The target is an ABM domain-containing protein.

Target sequence: MSVMVIACYRPKPGKDAELLALMKTHLPTLRAEGLVGEGPALCGRAGDGTFVEVFAWKSQEAIDAAHENPAVQEMWGAYAEVCDYVTIGDLAEAKQMFSPFTPVDLS

Starting minibinder sequence: SPIQIQIVRTKIRQTKTRIRGNKAFIRVLKKFLRAARRRAREEKRKGKDAEQTEIEIARLERLLRANQRYLRQLQARLRRLKAELARLLSQ

This is the structural model for those sequences.
């Protein structure tokens, strides 16, 4: 059963461009490893600079397998060097009836 | 050979970078695990159903173990690469 997730990445000071470059490879890498389907990711930016990525995993098993996958482990390790992981609930926009984010092009 | 020495040195640098990134991600997982455990305790104290938070805790624990295993693999690889470099330099 497919699992939709909201991932929030707050870039460390001076790391916006590096994080964005990593984000452009995120779904292509996951798709190449057979962990996500054909659906696109949506990406937006919060007022505090946090990137918000919404996408769907093929299944919970695919999520678990990602953490055993060397290519994915390397990629997410690189993320951890350039951003803080936060939750959707940490963003001011999440308190609004409609959570507005500025669109970001990952293509 | 000078070419082989440079190849091994490059692999050492890459492996060190991966270790650093993996340690950083392990810290992230531990942070979220601590937060999830606090939420579950609060839910239980308030008489709320903590089932979804307990599921999250179990998932975070599995992810943490997987990443800790990868860290051990990376550290072993680094040791092997350092031994190979020492061997090449002694020739």
């Amino acid at each position: 059963m497919s699992v939709m997730v909201i991932a929030c990445y707050r870039p460390k000071p001076g790391k916006d461009a590096e994080l964005l470059a990593l984000m452009k490879t995120h779904l292509p890498t996951l798709r190449a490893e057979g962990l996500v389907g054909e659906g696109p990711a949506l990406c937006g930016r919060a007022g505090d600079g946090t990137f918000v990525e919404v996408f769907a995993w093929k299944s919970q098993e695919a999520i678990d397998a990602a953490h055993e996958n060397p290519a994915v482990q390397e990629m997410w390790g690189a993320y951890a060097e350039v951003c803080d992981y936060v939750t959707i609930g940490d963003l001011a926009e999440a308190k609004q009836m409609f959570s507005p984010f500025t669109p970001v092009d990952l293509s | 050979s000078p070419i082989q020495i440079q190849i091994v040195r490059t692999k050492i640098r890459q492996t060190k970078t991966r270790i650093r990134g993996n340690k950083a991600f392990i810290r992230v997982l531990k942070k979220f695990l601590r937060a999830a455990r606090r939420r579950a305790r609060e839910e239980k104290r308030k008489g709320k159903d903590a089932e979804q938070t307990e599921i999250e805790i179990a998932r975070l624990e599995r992810l943490l173990r997987a990443n800790q295993r990868y860290l051990r693999q990376l550290q072993a690889r680094l040791r092997r690469l350092k031994a190979e470099l020492a061997r090449l330099l002694s020739q």

Every structure and change in binding described here is predicted, not measured.

The first design puts Y70→D into the starting binder, which serves as the reference until a variant outranks it. The mutation is predicted to make the binder inferior to the reference. Y70, in the binder's second helix, rests against target Q73, whereas the aspartate variant cannot be placed on the target with confidence. Trading the ring for a short acid beside an acidic surface may be the cost. Y70 stays.

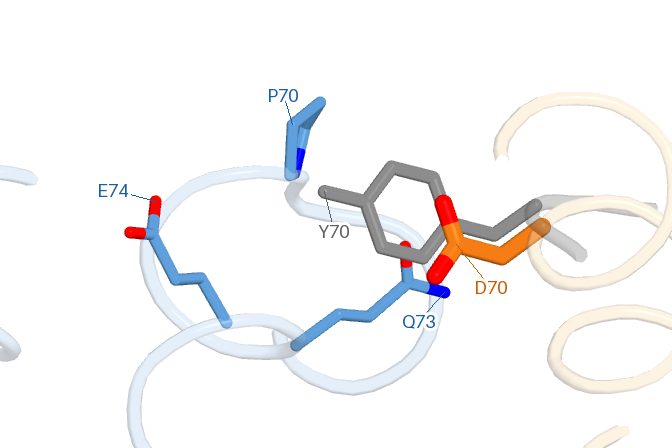
Binder Y70→D beside target P70, Q73 and E74, with the old side chain gray, the new one orange and target residues blue. In every panel, a dashed line is a polar contact in that particular model; the description keeps to bonds found in a majority of the models.

The R20→A mutant looks like a step backward in modelled binding. From the first helix, R20 lies against target E81 and forms a salt bridge with it, while alanine hardly reaches it. Binder A66 also loses contact with target H67. The missing charge pair is the likeliest cause, and R20 is kept.

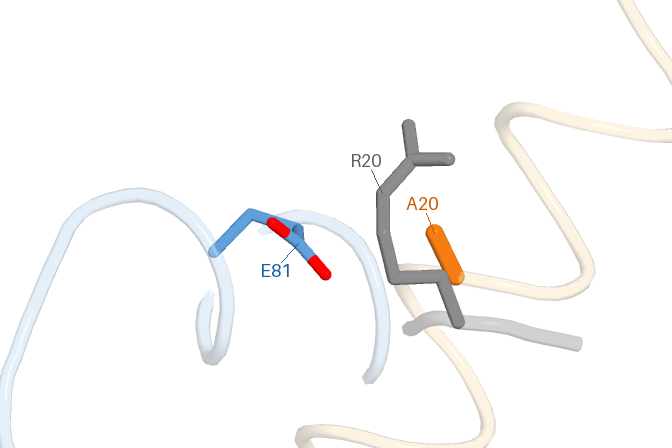
Binder R20→A beside target E81.

With A66→L, predicted binding deteriorates relative to the reference. The methyl group of A66, in the second helix, sits against target H67. The leucine variant has no reliable binding geometry, so crowding by the larger side chain is only an inference. Alanine remains.

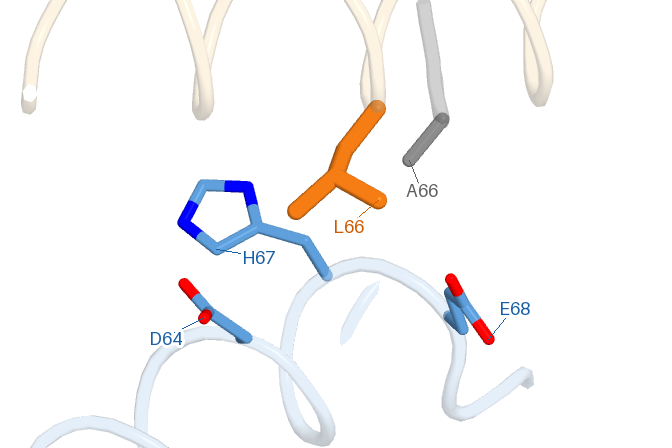
Binder A66→L near target D64, H67 and E68.

In terms of binding the target, F32→V is expected to make the binder far inferior to the reference. The F32 ring extends from the first helix across target Y85, V86 and T87. With valine, no dependable complex emerges. Valine is also hydrophobic but probably too short to cover this patch, and F32 is retained.

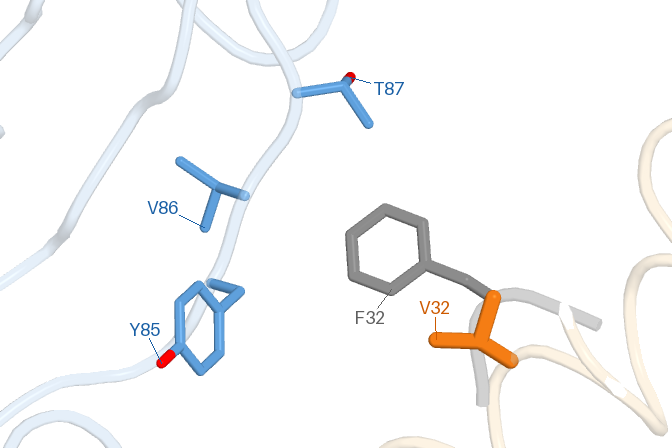
Binder F32→V with target Y85, V86 and T87.

The N67→H mutant looks like a large improvement in predicted binding. Binder N67, in the second helix, hydrogen-bonds to target H67, which happens to share its number. The new histidine keeps that bond and also packs against target H67 and Q73, while binder Y70 gains contact with target P70. The imidazole ring seems to add packing surface without giving up polar bonding. This design becomes the reference.

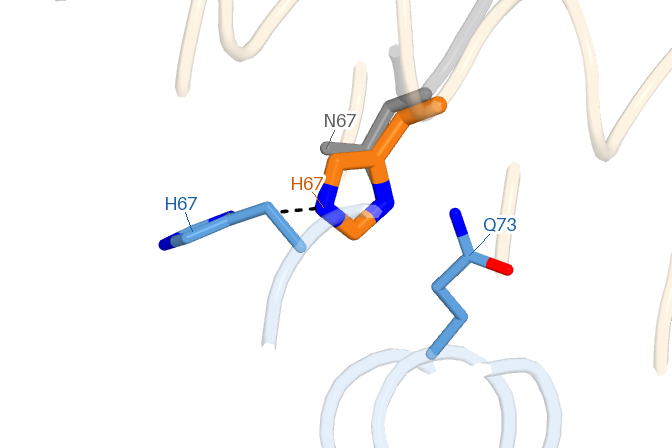
Binder N67→H beside target H67 and Q73.

For Y70→W, computed binding deteriorates sharply relative to the new reference. Tryptophan lies against target P70 and Q73 just as tyrosine does, and adds a hydrogen bond to Q73. These contacts do not explain the loss, and they show that an extra bond need not mean a better design. Y70 stays.

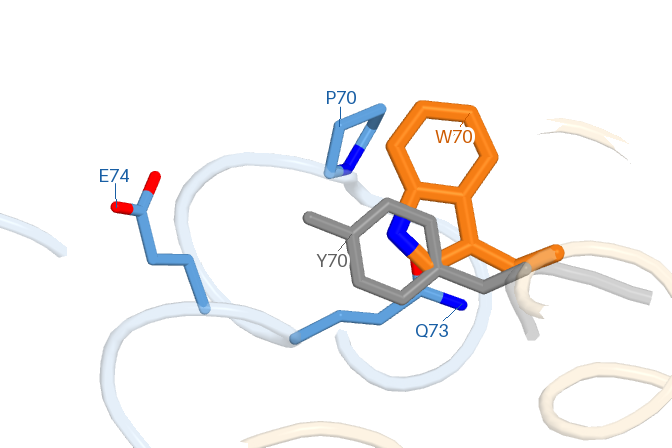
Binder Y70→W near target P70, Q73 and E74.

A24→M is predicted to leave the binder far inferior to the reference. A24, in the first helix, meets target A80. Methionine keeps that contact and reaches target Y85 as well. Binder F25 and V28 already lean on that tyrosine, so a long side chain may crowd an occupied site, although no lost contact confirms this. The mutation is dropped.

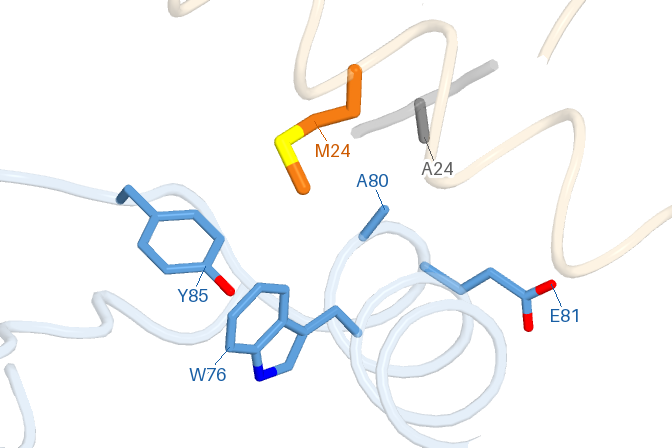
Binder A24→M among target W76, A80, E81 and Y85.

The binder's H67→Y mutant looks like a long step backward in modelled binding. Tyrosine still touches target Q73 but loses both the hydrogen bond and the packing with target H67, and binder F25 loses that partner too. A ring alone is apparently not enough, and the compact shape and ring nitrogens of histidine probably suit this site better. Histidine is kept.

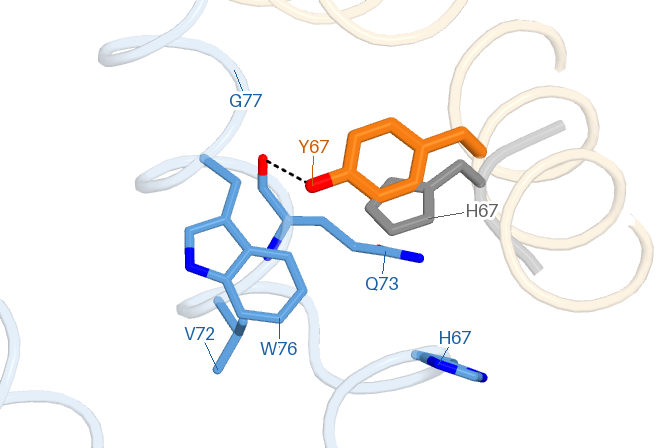
Binder H67→Y with target H67, V72, Q73, W76 and G77.

With R20→K, A24→G, R69→L and Y70→S together, predicted binding falls far below the reference. K20 preserves the salt bridge to target E81, but G24 gives up target A80 and L69 loses the second helix's salt bridge to target E68. S70 hydrogen-bonds to target Q73 in place of the ring's packing on P70 and Q73.

The binder also shifts. Its Q14, T17 and R18 come against target E74, G77 and P70, respectively, while R18 loses its salt bridge to target E74, F25 leaves target A80 and V28 leaves target Y85. No single mutation can be blamed, and none is carried forward.

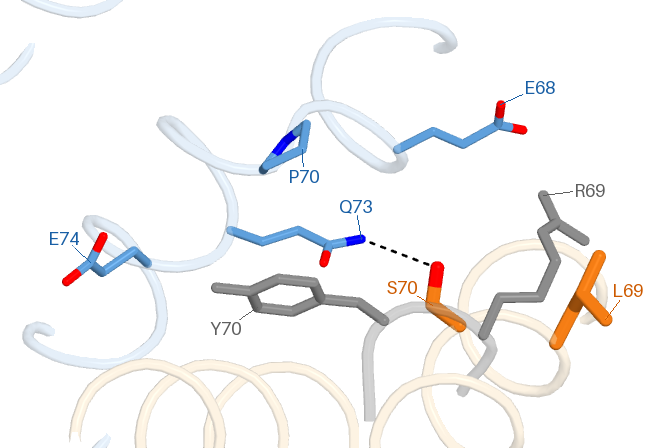
Binder Y70→S and R69→L near target E68, P70, Q73 and E74.

As a partner for the target, the R59→V design is computed to be far inferior to the reference. There, R59 in the second helix only grazes target Q60, yet the valine variant has no trustworthy placement. So light a contact does not account for the loss, though valine's poor fit to helices might contribute. R59 stays.

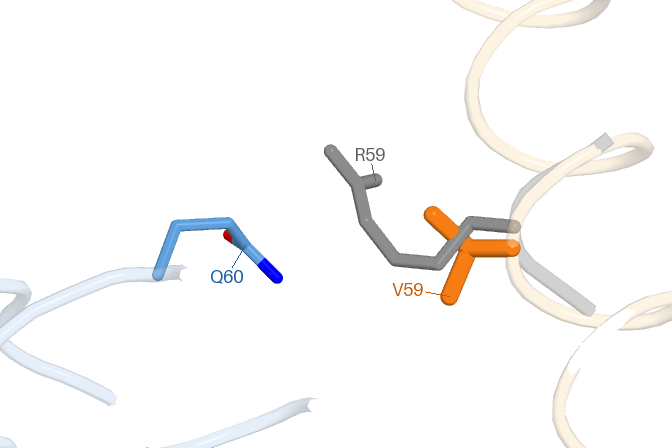
Binder R59→V near target Q60, with the variant laid onto the earlier design's pose.

The A66→N mutant looks like a major setback for predicted binding. In the current reference, A66 only brushes target H67, E68 and Q73, while asparagine presses against E68. That contact does not itself explain the result. Since leucine also fares badly here, the position probably needs a small side chain regardless of polarity. Alanine is retained.

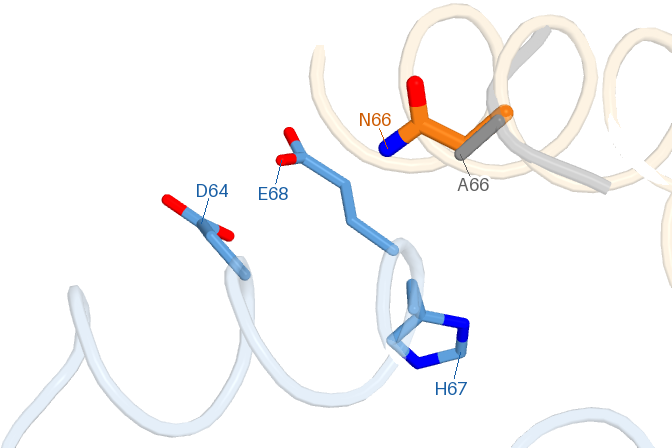
Binder A66→N beside target D64, H67 and E68.

With L63→F, modelled binding improves greatly relative to the reference. L63, in the second helix, lies against target H67. Phenylalanine holds that contact and extends to target D64. Its broad, flat ring likely covers this stretch of target helix more fully than branched leucine can. This design, carrying N67→H and L63→F, becomes the reference.

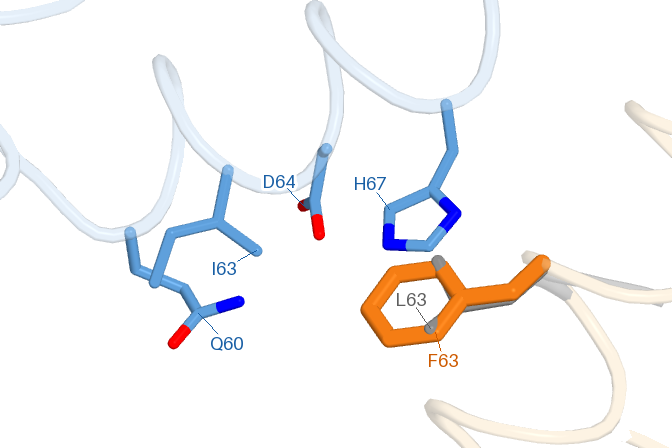
Binder L63→F with target Q60, I63, D64 and H67.

In terms of predicted binding, R18→K leaves the binder on par with the reference. From the first helix, either residue lies along target E74 and forms a salt bridge with it. This suggests that a positive charge on a long side chain is enough. The reference keeps R18.

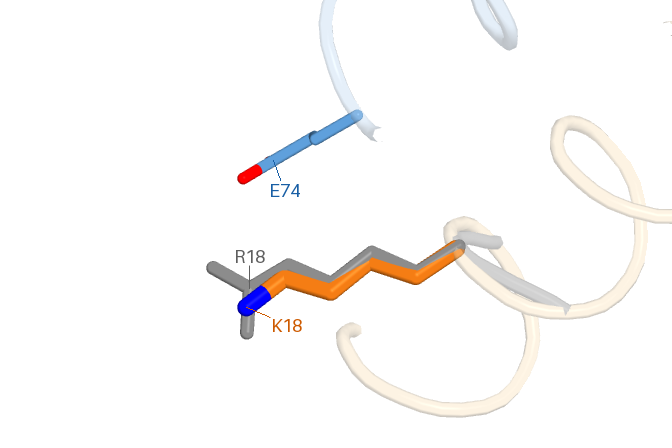
Binder R18→K beside target E74.

The mutant combining G21→F, F63→L, H67→N and Y70→R looks like a large step backward in computed binding. In the first helix, G21 scarcely meets the target, whereas F21 rests on target G77, A78 and E81. R70 keeps tyrosine's contacts with target P70 and Q73 and adds a salt bridge to E74.

However, L63 no longer reaches target D64, and N67 loses target H67 and only skims Q73. Binder F25 and A66 also lose their packing on target H67 and E68, respectively. Undoing two favorable mutations plausibly outweighs the new contacts, but the effects of F21 and R70 cannot be separated out. The reference stands.

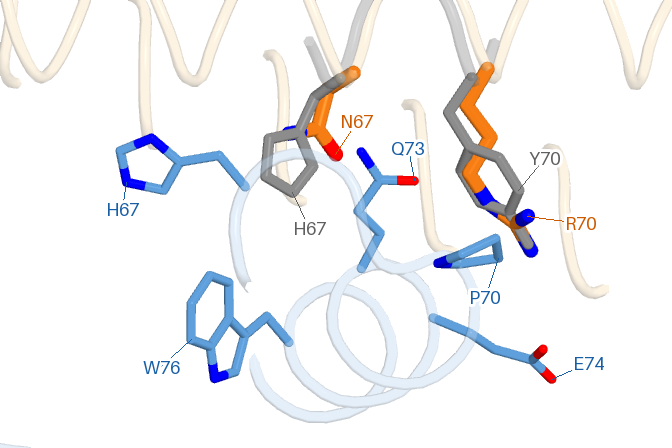
Binder Y70→R and H67→N among target H67, P70, Q73, E74 and W76.

For F25→M, R59→E, H67→D and Y70→H together, predicted binding deteriorates steeply relative to the reference. F25, in the first helix, spans target H67, W76, A80 and Y85, of which methionine retains only W76. E59 has little contact with target Q60, where R59 packs in this reference. D67 still bonds to and touches target H67 but loses Q73, and H70 leaves target P70 and Q73 for E68.

The binder moves, and its R18 trades the salt bridge to target E74 for contacts with P70 and Q73. Binder R20 and A24 stop packing against target E81 and A80. Losing the F25 ring and adding acids opposite an acidic face could both contribute. All four mutations are discarded.

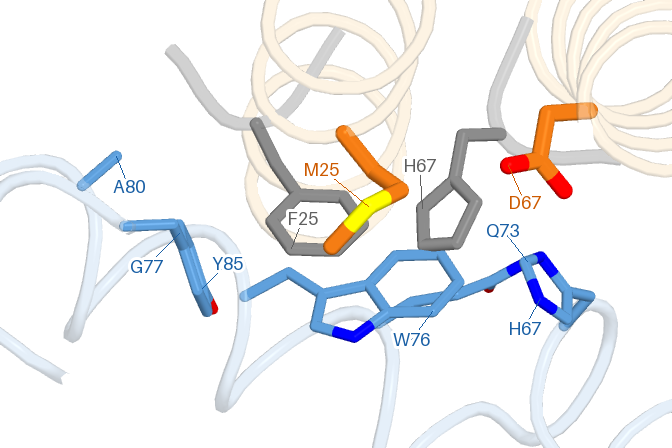
Binder F25→M and H67→D with target H67, Q73, W76, G77, A80 and Y85.

Together, R18→K, N22→A, F63→Y and S90→A are predicted to make the binder superior to the reference. Y63 keeps the ring's packing on target D64 and H67 and adds hydrogen bonds to Q60 and D64. Nearby, binder R62 gains contact with target D64, although binder Y70 loses target P70. K18 retains the salt bridge to target E74, position 22 only grazes target G77 before and after, and position 90 makes no lasting contact either way.

The tyrosine hydroxyl suits its polar neighbors and is a plausible source of the gain, but no variant isolates it. All four mutations pass into the new reference.

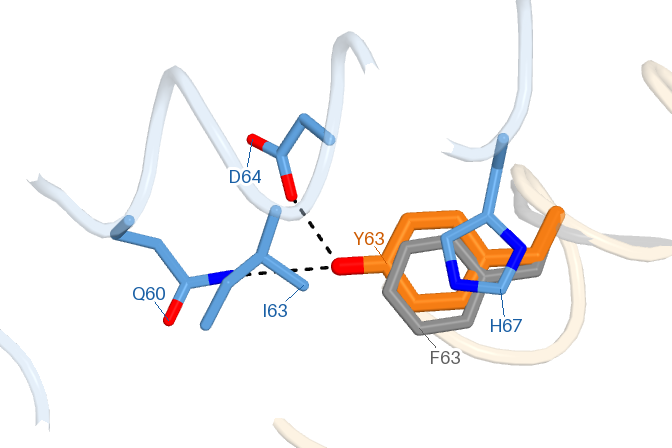
Binder F63→Y near target Q60, I63, D64 and H67.

The G21→R mutant looks like a wash in modelled binding. Glycine only skims target G77, A80 and E81. Arginine lies across G77, A78 and E81 and forms salt bridges with E74 and E81, while binder Y70 regains target P70. Binder K18, however, loses its own salt bridge to target E74. The new charge may largely compete for acids that are already paired, and G21 stays.

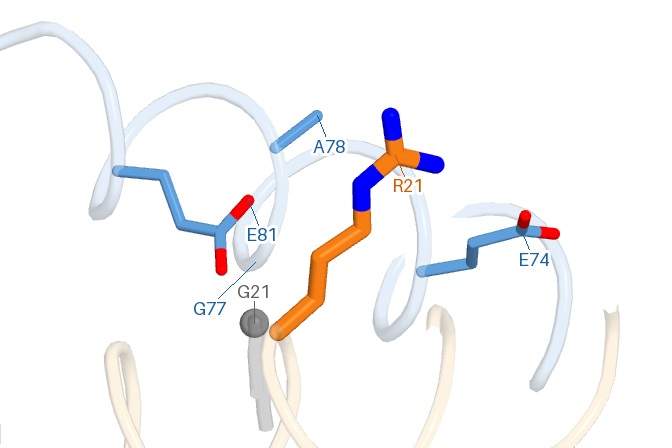
Binder G21→R among target E74, G77, A78 and E81.

The best design overall carries R18→K, N22→A, L63→Y, N67→H and S90→A. Its predicted binding is far better than that of the start, and its interface is modelled with confidence.

Final sequence: SPIQIQIVRTKIRQTKTKIRGAKAFIRVLKKFLRAARRRAREEKRKGKDAEQTEIEIARLERYLRAHQRYLRQLQARLRRLKAELARLLAQ

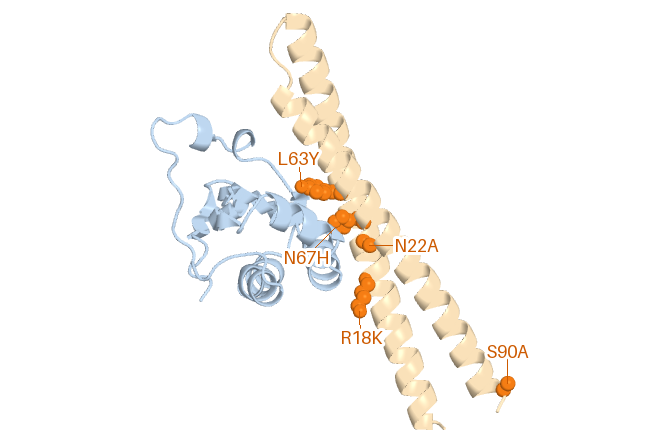
The whole final complex, with the target pale blue, the binder pale orange and side chains that differ from the start as orange spheres.

The predictions favor a binder that brings rings from both helices onto the surface around target H67 and Y85. On the binder's first helix, F25 spans target H67, W76, A80 and Y85, while F32 covers Y85 through T87. Binder V28 and K31 support them by packing on target Y85 and hydrogen-bonding to its backbone, respectively. On the second helix, position 63 favors an aromatic ring, with tyrosine in the best design bonding to target Q60 and D64. Binder position 67 favors histidine, which both bonds to and packs against target H67, and position 70 favors tyrosine against target Q73.

Around these rings, the favored design pairs positive charges with the target's acids: binder K18 with E74, R20 with E81, R62 with D64 and R69 with E68. Lysine and arginine serve about equally at position 18, and another arginine at 21 brings no clear gain. Binder R59 is worth keeping despite its modest contact with target Q60.

The predictions disfavor enlarging binder A24 or A66, shrinking F32, removing the R20 side chain, and putting larger rings at 67 or 70. Every design that adds an acid to the binding face also ranks lower, although only Y70→D tests this alone. Added contacts are an unreliable guide by themselves, and the clearest predicted gains come from side chains that keep an existing interaction with target H67 while reaching its neighbors.